Design review of a minibinder against a predicted ester cyclase from Halobacteria

Target sequence, possibly a single domain of the protein: MSDTTMTDQKQIVQESEHEAWNEGNVDAYDEVYSTEYVLHSPLGDQELADVKETIEAVRAGNADFEFAIMDVVGEGNKVVLRYTMAGTNTGPSLLTEEPTGKSWEASGISIYRFEDGTIIEQWDNFDYLSVLQQLGQIPSDPTESSQ

Starting binder, 74 residues: KIPLSFKVIHIVIRAFRDNFGYNPSNFEKIETKVIKDFYKEVIEDSDDDFDDEEIEKLKKQAKTTVALLSQIFQ

Modelled complex:
Amino acid sequence: MSDTTMTDQKQIVQESEHEAWNEGNVDAYDEVYSTEYVLHSPLGDQELADVKETIEAVRAGNADFEFAIMDVVGEGNKVVLRYTMAGTNTGPSLLTEEPTGKSWEASGISIYRFEDGTIIEQWDNFDYLSVLQQLGQIPSDPTESSQ
Amino acid sequence: KIPLSFKVIHIVIRAFRDNFGYNPSNFEKIETKVIKDFYKEVIEDSDDDFDDEEIEKLKKQAKTTVALLSQIFQ
């Protein structure tokens, strides 16, 4: 039994996400994502073109943007990625109409489904609430701050 | 410049923050306002032609975002 297919799947996810998010090379997705790819997110379904636009906008609005992979696990035709994203909101992007000048960091989990060697489906849950709170767009917990 | 999906999110956030606040009794009114602003600011003010499927996709995203934020403040 070969573990090479699972090793390749984990590598594809890690390398393509690093290339797109950290290096801005969204065209890296074209070699590994299906033309029928769909992303399911808390904010609705997206196509690959939408994902590329999002990456470009986030990077443009957060010059110090970083994407960090925390865990990669896999089973069968699925890879699960636990990650964090961080930035400083200095440009018009992400979740605000106006730059806030505030730094933010939040985590997420994605599941990638492979079919015929390419990623065809992805489920993502990113902590948008935490980002909106850190950027001052939504009230934080009503408990008083630690002072 | 910003993706349409984020422009939809901006409209939703503005409705909560600036127009109605985070009071659960306002959530139905928020959805109505968001849909009105979506048509005005995304569809009518765009130079792009949208077909019905694209419009419904973006409108569904707006409604989903309102619902998500409504859960947070229950």

The site on the target was largely hydrophobic and built from several stretches of chain. One loop supplied Pro42 and Leu43, and another supplied Ser93, Leu94, Leu95 and Thr96. A helix presented Tyr128, Leu129 and Leu132, followed by a loop bearing Gln137, Ile138 and Pro139. The acidic residues Glu47, Asp50, Glu53 and Glu97 offered charged partners.

The starting binder engaged this surface mainly through its first helix, where Phe6, Ile9, His10 and Ile13 lay against target leucines, Arg14 paired with the target's Glu97, and Arg17 hydrogen-bonded to its Gln137. From the third helix, Lys57 formed a salt bridge with the target's Asp50, while Ile72 and Phe73 met its Leu129 and Pro139, respectively. All structures and binding outcomes described here were computed, not measured. Each candidate was made by mutating the working design, the best binder up to that point, and was compared with it.

1. When introduced into the starting binder, Thr64Ser improved predicted binding. In the third helix, threonine had only grazed the target's Pro42, whereas serine settled against the target's Leu43, as did the neighbouring binder residue Thr65. The first helix also changed partners: Ile9 traded the target's Leu43 and Leu95 for Leu94, and Ile13 took over from His10 against Leu95. Removing threonine's methyl group may have let the third helix sit closer to the target loop. The mutation was carried forward.

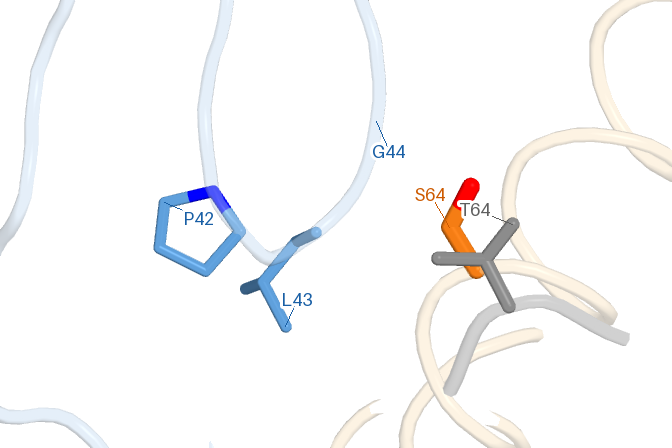
Thr64Ser is shown with the old side chain in gray, the new one in orange, and the target's Pro42, Leu43 and Gly44 in blue. In every panel, a dashed line is a polar contact in that particular model; only those that persist from model to model count as bonds in the text.

2. In the Ile72Met variant, the predicted interaction with the target was preserved. Near the end of the third helix, methionine rested on the target's Leu129 just as isoleucine had. This contact apparently accepted either a branched or a flexible hydrophobic side chain, and the working design kept Ile72.

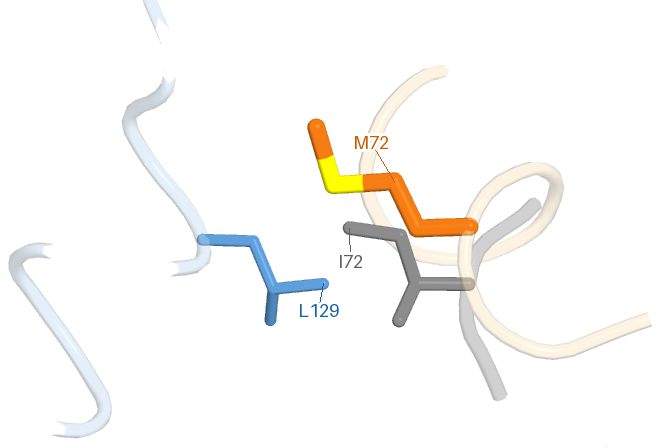
Ile72Met is shown beside the target's Leu129.

3. For the Phe6Val variant, the predicted strength of binding grew. The phenylalanine, early in the first helix, had spanned the target's Thr54, Ala57, Ser93 and Leu94, and valine retained only Leu94. Elsewhere, however, the binder's Ser5 gained a hydrogen bond to the target's Glu53, Lys57 a salt bridge to its Glu47, and Leu69 a contact with its Leu129. The ring may have been propping the binder away from the surface despite its broad contact. Val6 entered the working design.

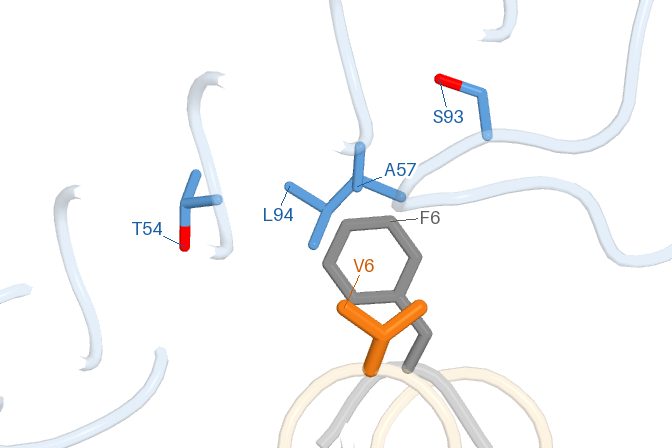
Phe6Val is shown with the target's Thr54, Ala57, Ser93 and Leu94.

4. When Ile9Val was introduced into the working design, predicted binding held steady. Both side chains reached from the first helix to the target's Leu94. Valine keeps isoleucine's branched shape with one less carbon, and that carbon seemed dispensable here. The working design was unchanged.

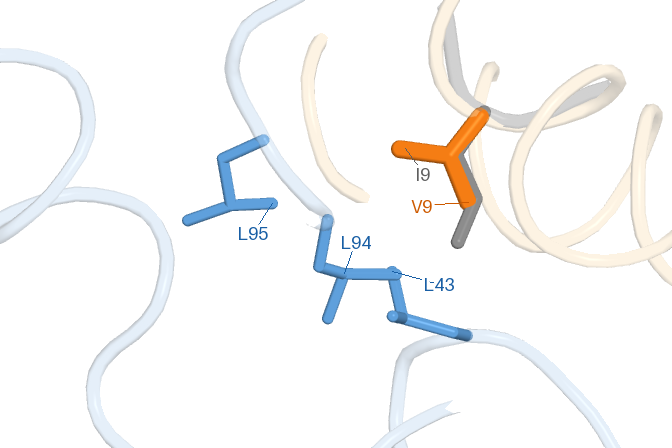
Ile9Val is shown with the target's Leu43, Leu94 and Leu95.

5. Introduced into the same binder, Ile9Phe severely impaired predicted binding. Isoleucine had fitted against the target's Leu94, but with phenylalanine the binder could not be placed reliably, so no new contacts could be read. A rigid aromatic ring was probably too large for the space among the target's leucines. Ile9 stayed.

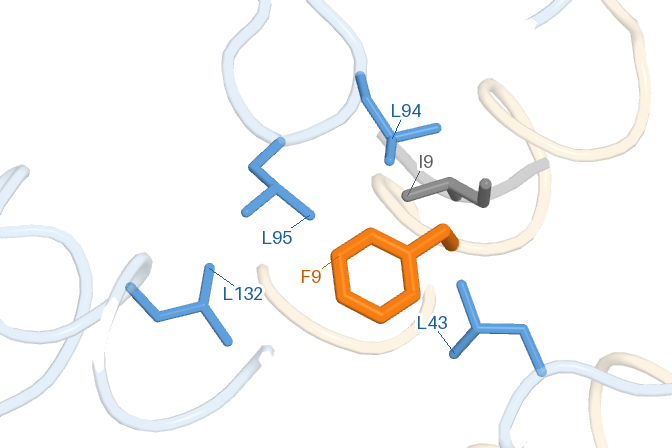
Ile9Phe is shown with the target's Leu43, Leu94, Leu95 and Leu132.

6. In the Ile13Val variant, the modelled interaction was about as strong as before. Isoleucine in the first helix had bridged the target's Leu95 and Leu132, while valine reached only Leu132. The binder's Ile9 picked up Leu95, which may have compensated. The binder's Arg14 lost its salt bridge to the target's Glu97 and Leu68 lost touch with the target's Leu129, suggesting that neither contact was indispensable. The mutation was not kept.

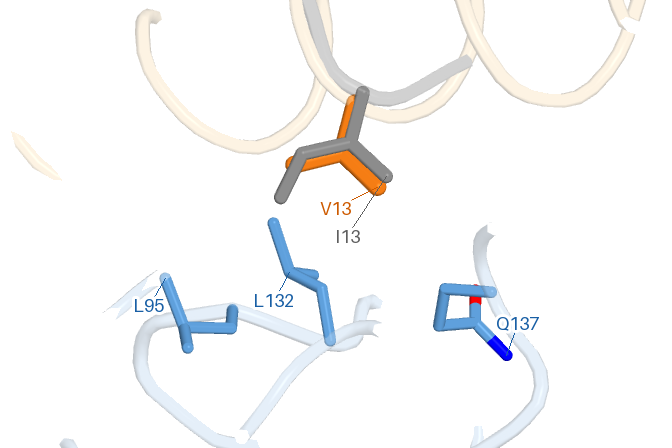
Ile13Val is shown with the target's Leu95, Leu132 and Gln137.

7. For the Pro3Asp + Ile13Val + Arg14Glu + Leu69Tyr variant, the predicted strength of binding shrank sharply. No dependable bound arrangement emerged. Pro3, in the binder's opening loop, had rested on the target's Glu53, and Arg14 had paired with its Glu97, so both replacements put negative charge where an acid was waiting. Tyrosine also added bulk where Leu69, in the third helix, had met the target's Leu129 and Leu132. Ile13Val had been tolerated alone, making repulsion or crowding the likelier explanation, though no single mutation could be blamed. The candidate was discarded.

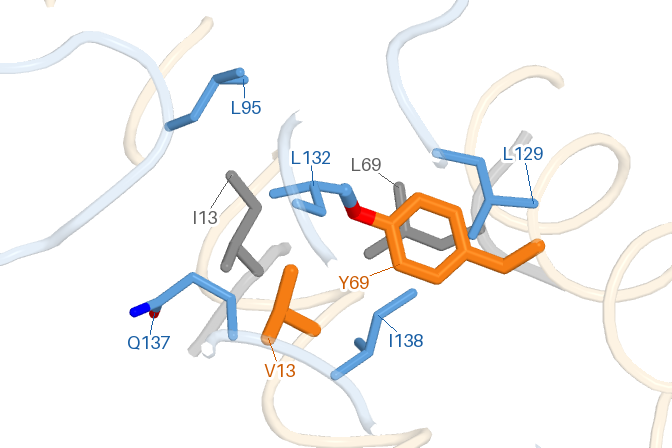
Leu69Tyr and Ile13Val are shown with the target's Leu95, Leu129, Leu132, Gln137 and Ile138.

8. When Ile9Val + Lys33Gln + Phe50Val + Leu69Val was introduced into the working design, predicted binding improved. Val9 kept the contact with the target's Leu94. Binder positions 33, in the second helix, and 50, in a loop, had no consistent contact with the target before or after. Position 69 moved from the target's Leu129 and Leu132 to its Ile138, while the binder's Ile72 left Leu129 and Arg17 came to lie against the target's Gln137. A shorter residue at 69 may have reseated the third helix, but it was not tested alone, and indirect effects from the other mutations remained possible. All four were carried forward.

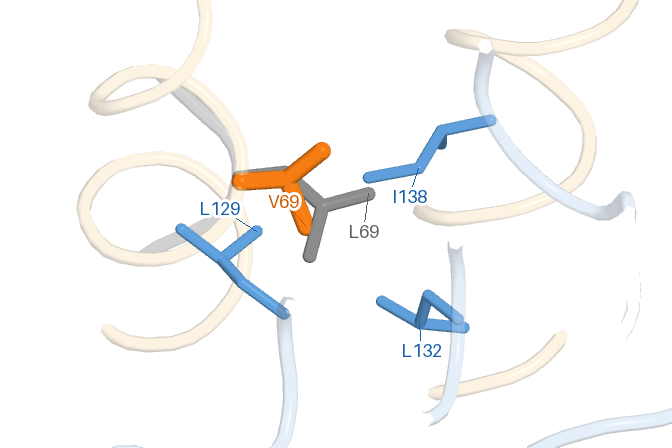
Leu69Val is shown with the target's Leu129, Leu132 and Ile138.

9. When introduced into this binder, Arg17Leu + Lys57Tyr + Val69Ala + Ile72Leu greatly impaired predicted binding. The complex became too uncertain to assign contacts. Arg17 had lain along the target's Gln137, Lys57 had formed a salt bridge with its Asp50, and Val69 and Ile72 had both rested on its Ile138. The mutations removed two positive charges facing an acidic target and altered the side chains covering Ile138. Either change could have mattered, and none of the mutations was retained.

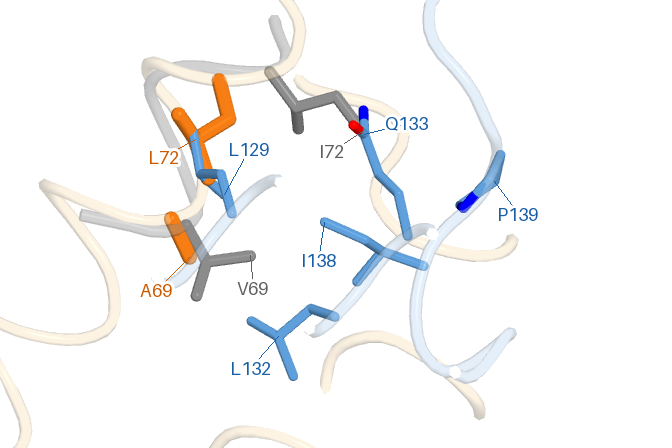
Ile72Leu and Val69Ala are shown with the target's Leu129, Leu132, Gln133, Ile138 and Pro139, with the variant laid onto the earlier design's pose.

10. In the Val9Ala variant, the predicted interaction was greatly weakened. Valine had maintained the contact with the target's Leu94, whereas the alanine variant found no convincing position on the target. A lone methyl group was probably too short to fill the space. Together with candidates 4 and 5, this suggested a narrow size range at position 9, with isoleucine and valine inside it and alanine and phenylalanine outside. Val9 remained.

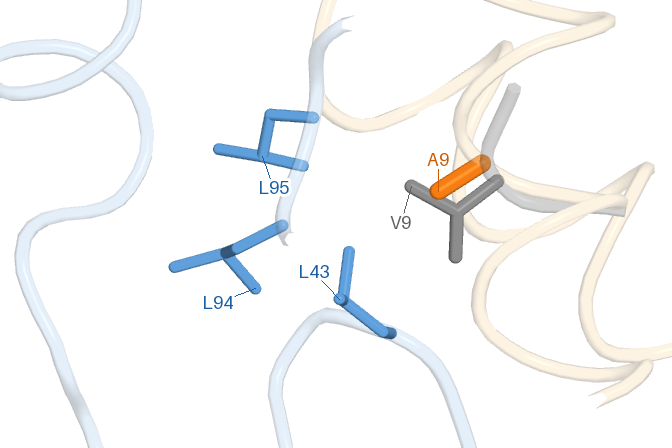
Val9Ala is shown with the target's Leu43, Leu94 and Leu95.

11. For the Gln61Leu variant, the predicted strength of binding persisted. Glutamine in the third helix had only brushed the target's Leu43, and leucine did no more, while the binder's Leu68 lost its contact with the target's Pro42. The position seemed too peripheral for added hydrophobicity to pay off. The working design kept Gln61.

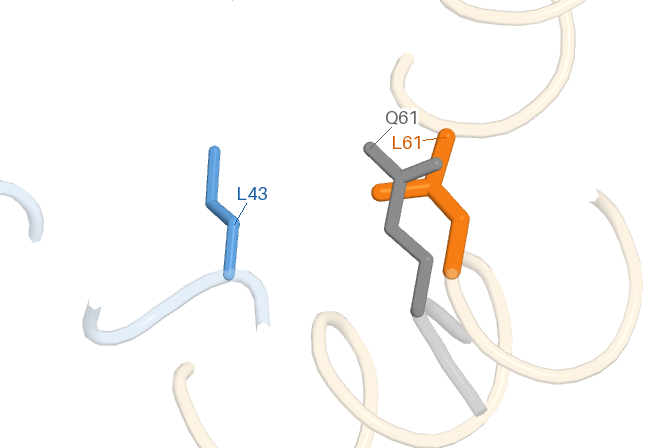
Gln61Leu is shown beside the target's Leu43.

12. When Tyr22Ser was introduced into the working design, predicted binding stayed about level. This tyrosine, in the loop after the first helix, had touched the target's Gln137, Ile138 and Pro139 in the starting complex, but by now it only skimmed Pro139. Serine made no lasting contact, and the binder's Ile72 regained the target's Leu129. The ring evidently contributed little at this stage, but removing it brought no advantage, so Tyr22 stayed.

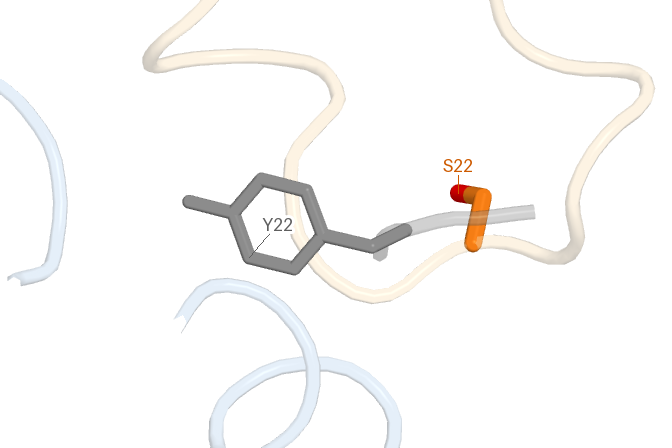
Tyr22Ser is shown with the old binder laid onto the new pose, and no target residue is close enough to be drawn.

13. When introduced into this binder, Pro3Arg badly impaired predicted binding. Arginine lay against the target's Glu53, as proline had, without forming the salt bridge that their charges might suggest. Farther along the binder, Ile13 lost the target's Leu95, Arg17 lost its Gln137, and Phe20 lost its Pro139. Proline's rigidity may have helped set the angle of the first helix, although the local contacts did not explain these distant losses. Pro3 was kept.

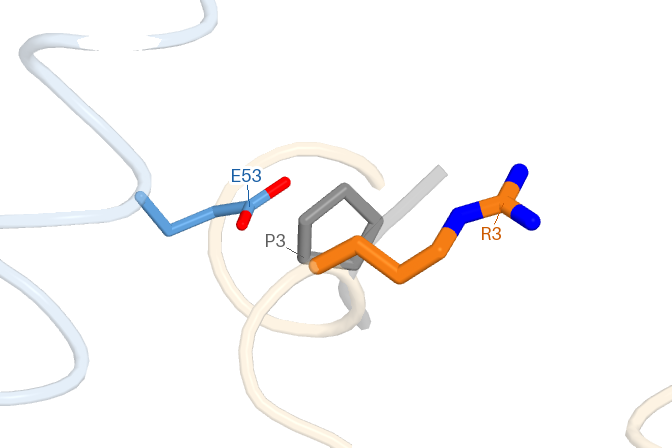
Pro3Arg is shown beside the target's Glu53.

14. In the Arg14Ser + Gln61Glu + Leu68Val + Val69Leu variant, the predicted interaction was much weaker. No trustworthy pose was obtained. Serine could not replace Arg14's salt bridge to the target's Glu97, and glutamate brought a charge near the target's Leu43. Valine shortened the side chain with which Leu68 had reached the target's Pro42 and Tyr128, while position 69 grew beside its Ile138. Earlier working designs had carried Leu69, and candidate 6 had tolerated losing the salt bridge, so neither was an obvious sole cause. The working design stood.

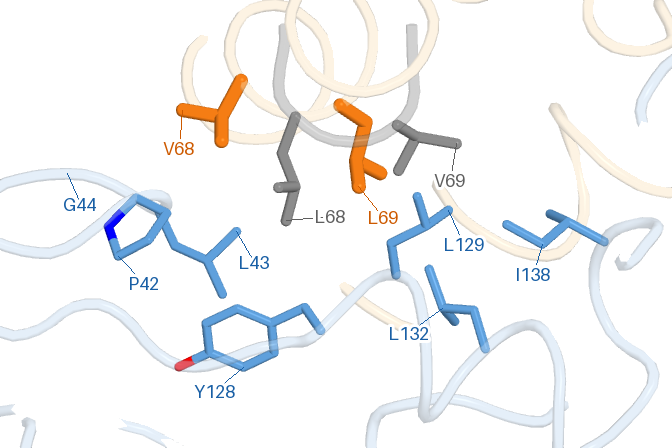
Leu68Val and Val69Leu are shown with target residues including Pro42, Leu43, Tyr128, Leu129, Leu132 and Ile138.

15. For the Ile13Leu + Arg17His + Phe20Ile + Ser64Phe variant, the predicted strength of binding fell steeply. The binder's placement was again unresolved. Ile13 had contacted the target's Leu95 and Leu132, Arg17 its Gln137, the loop residue Phe20 its Pro139, and Ser64 its Leu43. Since trimming position 64 had helped in candidate 1, a phenylalanine there plausibly caused crowding, but the other mutations could also have contributed. The candidate was set aside.

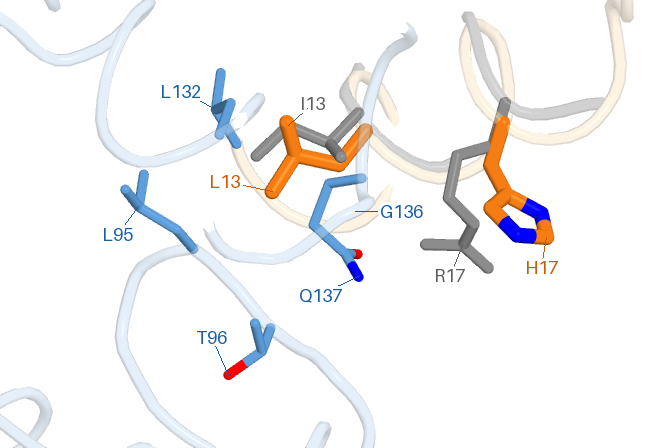
Ile13Leu and Arg17His are shown with the target's Leu95, Thr96, Leu132, Gly136 and Gln137, with the variant laid onto the earlier design's pose.

16. When Ile13Leu + Phe20Met + Tyr22Phe + Val69Ala was introduced into the working design, predicted binding declined sharply. Leu13 still met the target's Leu95 and Leu132, and Met20 added its Ile138 to the existing Pro139 contact. Phe22 reached the target's Pro142, and the binder's Gln71 gained its Leu129. Ala69, however, lost the target's Ile138 and only grazed Leu129. Poorer filling at position 69 was one possible cause, but the contacts did not clearly account for so large a drop. The mutations were not adopted.

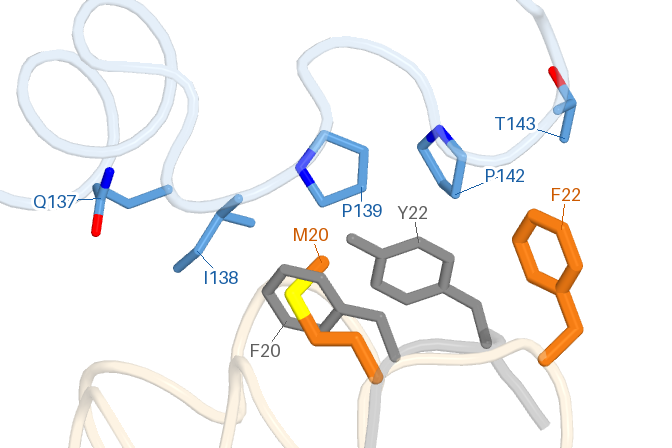
Phe20Met and Tyr22Phe are shown with the target's Gln137, Ile138, Pro139, Pro142 and Thr143.

The best design overall was candidate 8, which differed from the start by Phe6Val + Ile9Val + Lys33Gln + Phe50Val + Thr64Ser + Leu69Val. It was predicted to bind far better than the starting binder, and its interface was modelled with confidence.

Final sequence: KIPLSVKVVHIVIRAFRDNFGYNPSNFEKIETQVIKDFYKEVIEDSDDDVDDEEIEKLKKQAKSTVALVSQIFQ

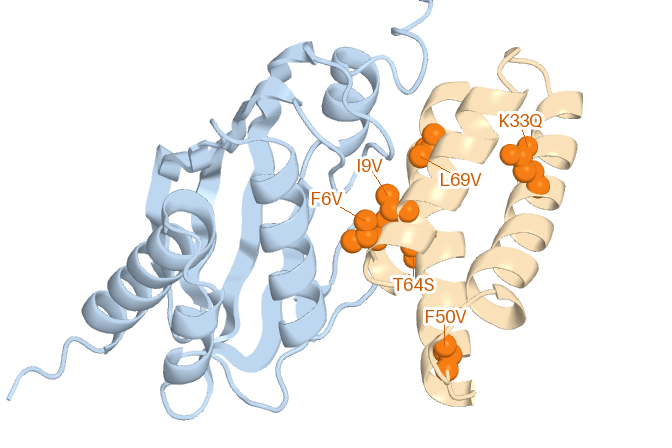
The whole final complex is shown with the target in pale blue, the binder in pale orange, and the side chains that differ from the start as orange spheres.

For this target, the predictions favored compact aliphatic side chains on the binder's first helix, facing the target's Leu94, Leu95 and Leu132. That meant valine rather than phenylalanine at position 6, and valine or isoleucine at 9 and 13. On the third helix they favored a small serine at 64, against the target's Leu43. The best design also placed Leu68 on the target's Pro42 and Tyr128, and Val69 and Ile72 on its Ile138, although the evidence for 68 and 69 came only from combined mutations.

Around this core, the favored design had Pro3 and a hydrogen-bonding Ser5 at the target's Glu53, His10 hydrogen-bonded to the backbone of its Ser93 and Leu94, Arg17 at its Gln137, and Phe20 at its Pro139. The binder's Arg14 and Lys57 supplied positive charge to the target's Glu97 and Asp50. Of these, only Pro3 was tested alone, while binder positions 22 and 61 each tolerated a substitution without benefit. The predictions argued most clearly against phenylalanine or alanine at 9 and arginine at 3. More tentatively, they disfavored acids facing the target's acids, aromatic bulk at 64 or 69, and alanine at 69.